The target is the citrate lyase acyl carrier protein of bacteria, a small subunit of the enzyme complex that cleaves citrate. The site lies mainly along its beta strands and takes in a few loop residues and a little helix.

Target sequence: MTIKKPAKCGTLESNDIFLMVTPNEHGIEIDLESSVMQQFGNRIKEVIENKLKDLGINNIKVVAQDKGALDYTIEARVETAIKRGMM

The binder is a nanobody of 113 residues, which starts as: QVQLQESGGGLVQPGGSLRLSCAASGTTLINRWLGWYRQAPGKERELVASILDEDEIVYAESVEGRFTISRDNVKNTLYLQMNSLKPEDTAMYYCRDFQSSSWGQGTQVTVSS

All structures and outcomes here come from computation, and none is measured by experiment. Residues are numbered sequentially along each chain, without an antibody numbering scheme. The starting design is the first running best, and it has no reliably modelled position on the target.

Round 1. After S101->Q in CDR3, the binder is predicted to bind more loosely. Glutamine is a longer polar side chain than serine, but neither version can be placed on the target with confidence, so contacts cannot explain the loss.

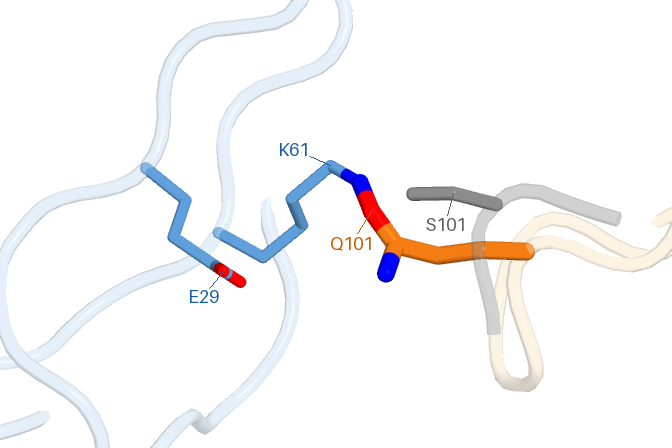
S101->Q near target E29 and K61, with the old side chain in gray, the new one in orange and target residues in blue. Only one of the repeated predictions is pictured each time, with dashes for its possible hydrogen bonds; the text counts only contacts that most of the models share.

Round 2. The form with F98->L and S101->R is expected to grip the target less tightly than the start. CDR3 trades an aromatic ring for a branched chain and gains a positive charge. The pose stays uncertain, and neither substitution can be singled out.

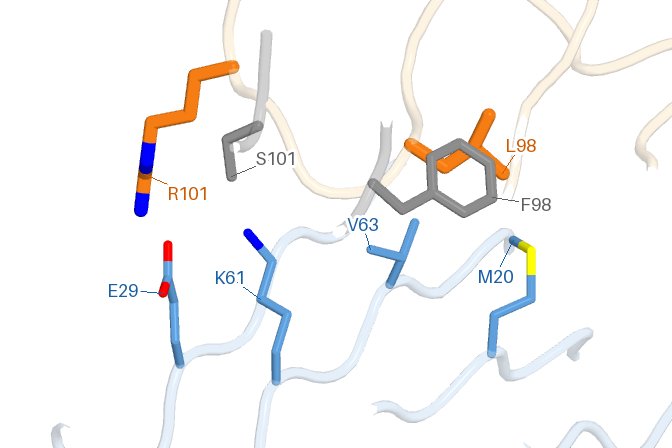
F98->L and S101->R, with target M20, E29, K61 and V63.

Round 3. Pairing V58->G in CDR2 with R96->K in CDR3 impairs predicted binding. One substitution removes a side chain and makes the backbone more flexible, while the other keeps a positive charge. There is again no dependable pose to interpret.

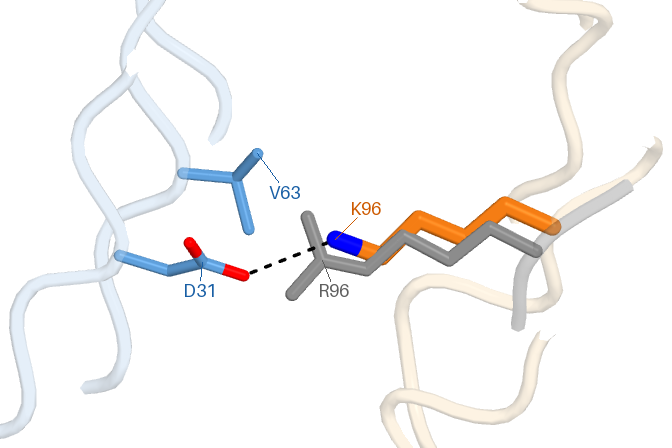
R96->K, with target D31 and V63.

Round 4. After F98->Y and S101->E, the modelled binding is looser. An added hydroxyl and a negative charge in CDR3 leave the docking unresolved, and the starting design remains the running best.

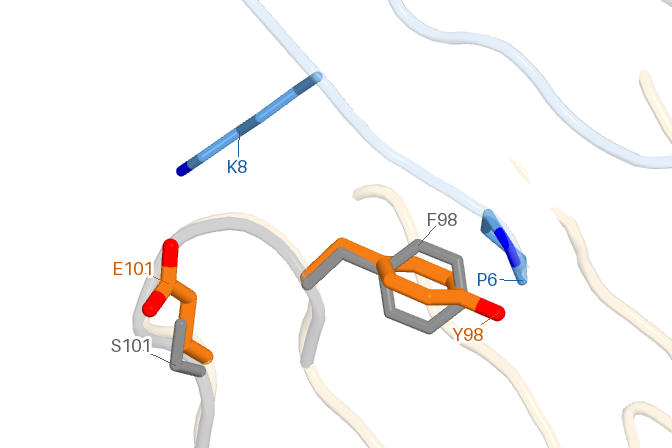
F98->Y and S101->E, with target P6 and K8 and the old binder laid onto the new pose.

Round 5. The V58->D form of the binder is predicted to grip the target far more tightly. For the first time the complex has a credible pose, in which binder D58 forms a salt bridge with target K8 and rests against both K8 and F18.

Valine cannot pair with a lysine's charge, so the new carboxylate plausibly gives CDR2 a specific anchor. Glycine, tried here in round 3, could not supply one either. The gain belongs to this single substitution, which is carried forward.

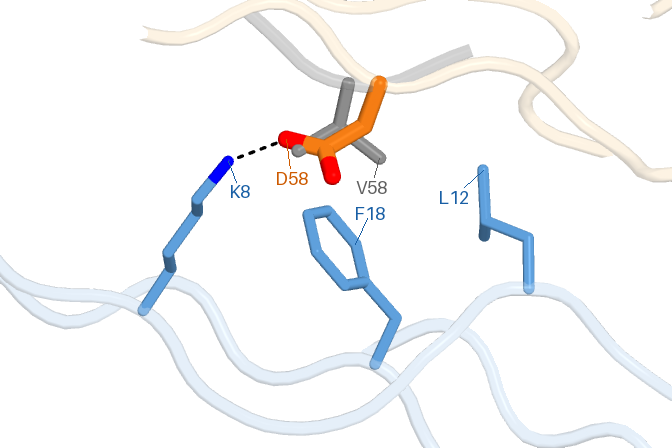
V58->D, with target K8, L12 and F18.

Round 6. W33->L in CDR1, together with E56->D in CDR2, hardly moves predicted binding. Binder W33 lies against target P6, A7, K8, M20 and T22, and the smaller leucine gives up P6 and A7. Binder D56 keeps the salt bridge that glutamate makes to target K8, with a backbone hydrogen bond in place of the packing.

Elsewhere, binder S50 gains a hydrogen bond to target K8 and binder L52 meets target P6. Binder E46 loses its salt bridge to target K67, and binder L47 its packing against target Q65. These changes may simply cancel, and neither substitution is kept from this round.

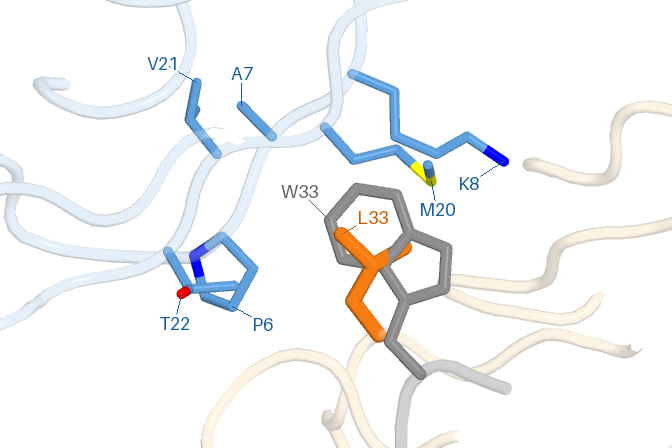
W33->L, with target P6, A7, K8, M20, V21 and T22.

Round 7. After E56->A and Y59->L, the binder is expected to bind more loosely. Alanine only grazes target K8, where glutamate packs and forms a salt bridge. Binder position 59 is marginal to target L12 with either side chain, and binder W33 loses contact with target T22. The missing charge pair is the likeliest cause, although the two substitutions are not tested apart.

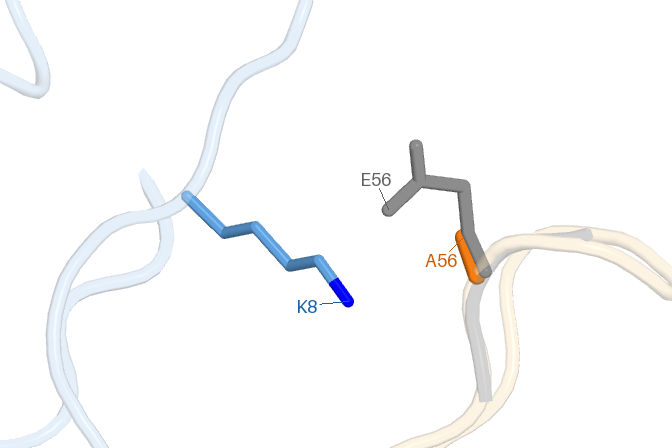
E56->A, with target K8.

Round 8. The form with E56->D and S101->W has a tighter predicted grip and becomes the running best. Aspartate preserves both the packing and the salt bridge at target K8. Binder S101 offers a hydrogen bond to target K61, whereas tryptophan spreads across target E29, I30, D31, K61 and V63.

A backbone hydrogen bond to target K61 passes from binder F98 to Q99, and binder R96 no longer sits close to that lysine's like charge. Binder E44 picks up target M37, while binder D58 loses its packing against target K8. The broad indole ring covering the strands probably accounts for the gain, but it is not tested alone.

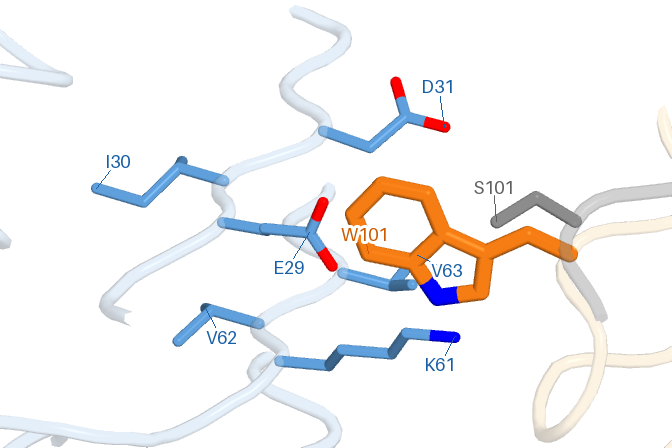
S101->W, with target E29, I30, D31, K61, V62 and V63.

Round 9. R32->H in CDR1 impairs computed binding. Neither arginine nor histidine makes lasting contact with the target, and the only contact lost is between binder W101 and target I30. Any effect is presumably indirect, and the contacts do little to explain it.

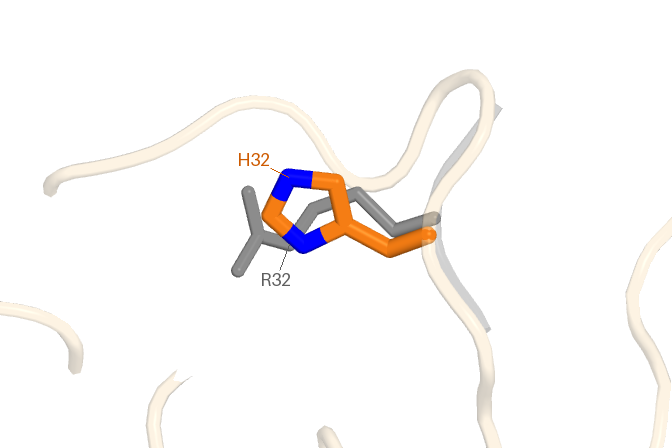
R32->H, with no target residue close enough to be drawn.

Round 10. After I30->E and R32->H, the binder is predicted to hold on more loosely than the running best. Neither CDR1 position engages the target steadily, before or after. Binder D58 regains its packing against target K8, and binder W101 again slips off target I30. The cause is unclear, and the round 8 design stands.

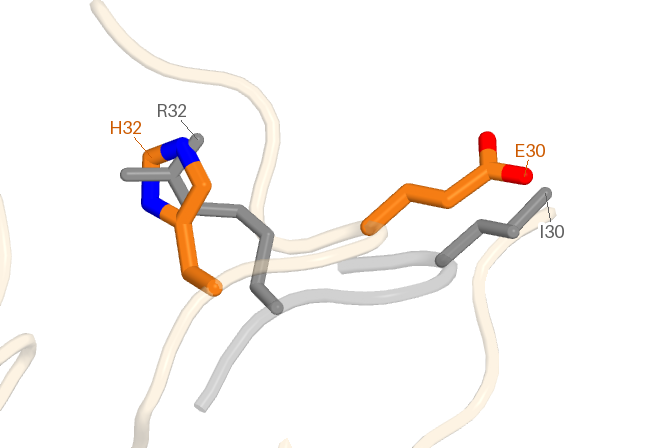
Binder I30->E and R32->H, with no target residue near enough to be drawn.

Round 11. The form with R32->H and F98->V is modelled as gripping the target far more tightly, and both substitutions are carried forward. Binder H32 still has no steady partner. Binder F98 lies against target M20 and V63, while valine keeps only V63. Binder W33 now makes hydrogen bonds to the backbone of target A7 and V21, binder L52 replaces it against target P6, and binder E44 leaves target M37.

Since R32->H alone is unfavorable on the same background, the comparison points to F98->V, by itself or in concert with histidine. A compact side chain may let W33 settle against the target backbone. The leucine and tyrosine tried at 98 say little about this, since each comes with another substitution in a binder without a settled pose.

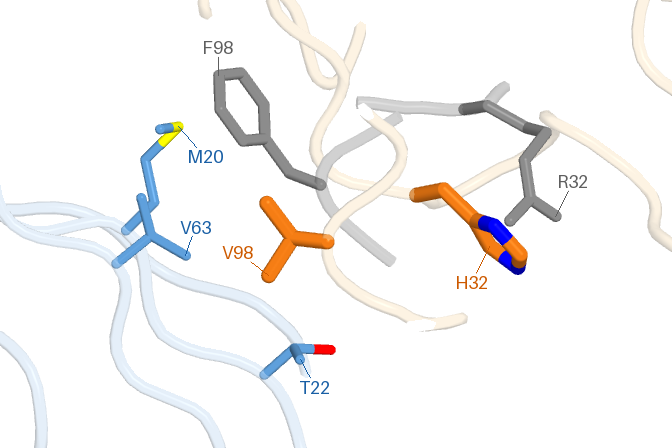
F98->V and R32->H, with target M20, T22 and V63.

Round 12. R96->Y severely impairs predicted binding. Binder R96 packs against target D31 and forms a salt bridge with it. Tyrosine makes hydrogen bonds to target D31 and K61 and touches V63, but carries no charge. Binder W33 also loses its hydrogen bonds to target A7 and V21, and binder Q99 its backbone bond to target K61. The new contacts appear to be a poor exchange for the charge pair and those bonds.

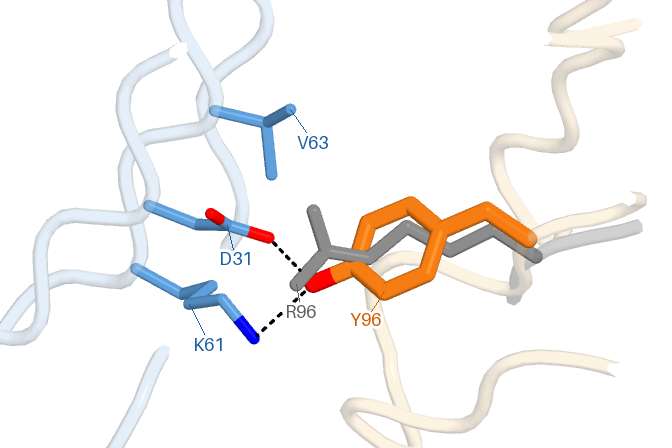
R96->Y, with target D31, K61 and V63.

Round 13. After N31->F in CDR1, binding is expected to be looser. Asparagine sits against target P6, whereas phenylalanine, despite its size, only brushes it. Binder W101 also loses target I30. An aromatic ring can stack well on proline, but the geometry here seems not to allow it.

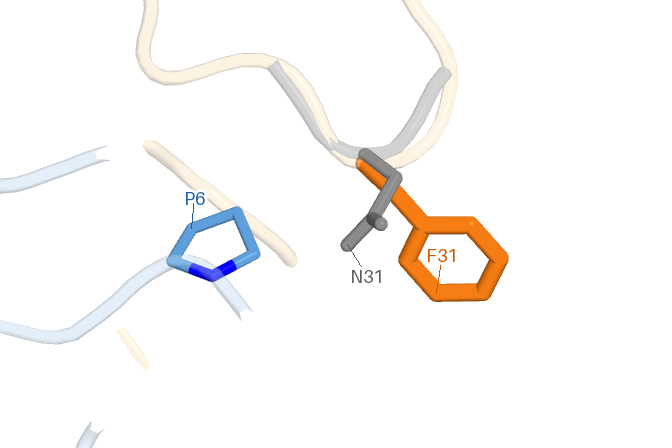
N31->F, with target P6.

Round 14. The D56->V form has a far weaker predicted grip. Valine still lies against target K8, but the salt bridge is gone and no other contact changes. This is the cleanest evidence that binder position 56 needs its negative charge. It agrees with aspartate and glutamate both serving here, and with the setback that accompanies alanine.

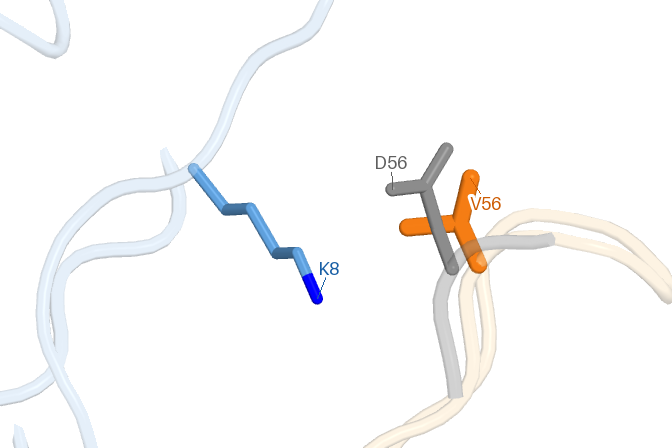
D56->V, with target K8.

Round 15. Combining I57->R with R96->F greatly impairs modelled binding. Binder position 57 only skims target K8 in either form. Binder F96 loses the salt bridge to target D31 and scarcely reaches D31 or V63. New packing of binder R45 against target E33, and of binder V98 against target T22, does not compensate. Round 12 makes the lost arginine the main suspect, though I57->R may contribute.

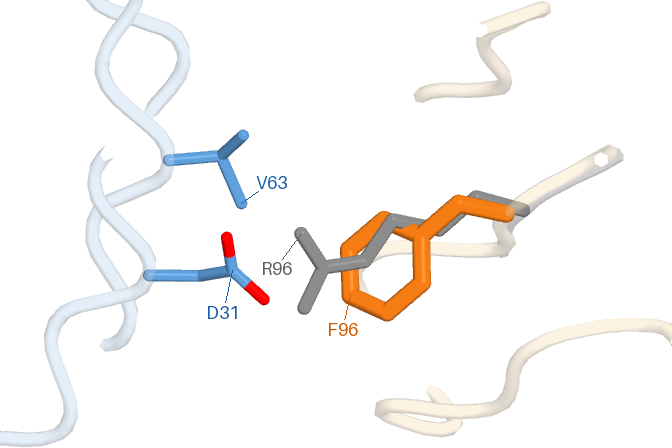
R96->F, with target D31 and V63.

Round 16. After R96->P and W101->K, the binder is predicted to bind far more loosely. Proline has no stable contact with the target. Binder K101 takes over the salt bridge to target D31 but gives up the rest of the surface that tryptophan covers. Binder V98 gains target M20, while binder W33 loses its hydrogen bonds to target A7 and V21, and binder L47 its backbone bond to target Q65. Moving the charge pair to another position apparently cannot offset these losses.

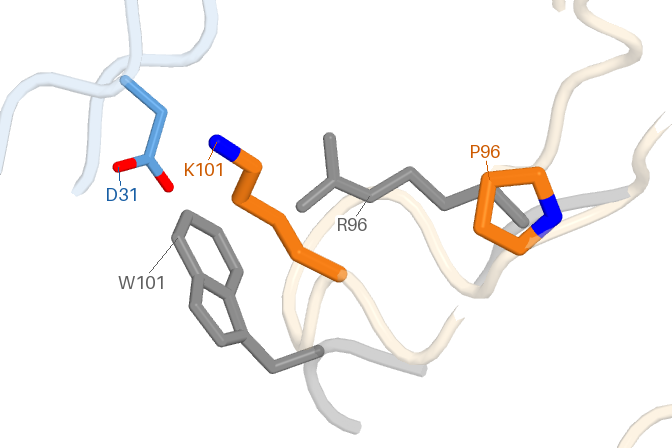
W101->K and R96->P, with target D31 and the old binder laid onto the new pose.

The best design overall is that of round 11, which carries R32->H, E56->D, V58->D, F98->V and S101->W. Its interface is modelled with confidence, and its predicted binding is far better than that of the start.

Final sequence: QVQLQESGGGLVQPGGSLRLSCAASGTTLINHWLGWYRQAPGKERELVASILDEDDIDYAESVEGRFTISRDNVKNTLYLQMNSLKPEDTAMYYCRDVQSWSWGQGTQVTVSS

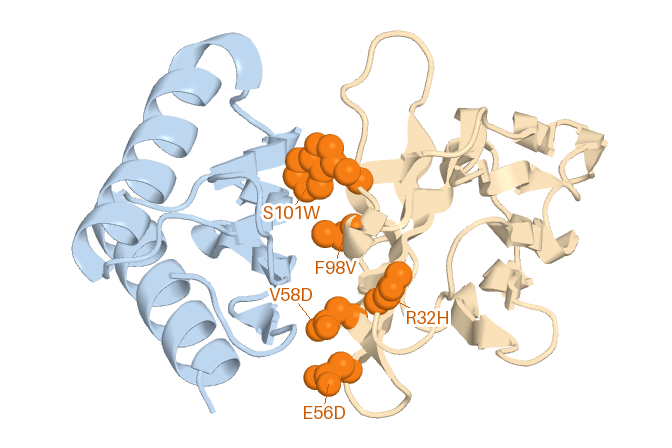
The whole final complex, with the target in pale blue, the binder in pale orange and the side chains that differ from the start as orange spheres.

The predictions favor a binder that answers two charges on this target. Target K8 wants acidic side chains at binder positions 56 and 58, and target D31 is best served by arginine at 96. Around these anchors, the favored design has a broad tryptophan at 101 over target E29, I30, D31, K61 and V63, a compact valine at 98 against target V63, and W33 bonding to the backbone of target A7 and V21. Binder N31 and L52 cover target P6, binder Q99 bonds to target T22 and K61, and framework L47 lies against target L12, F18 and Q65, though of these only N31 is tested.

The predictions argue against uncharged side chains at binder positions 56 and 58, aromatics or proline at 96, phenylalanine at 31, and R32->H without F98->V. Above all, they favor keeping the salt bridges to target K8 and D31 over replacing them with neutral contacts.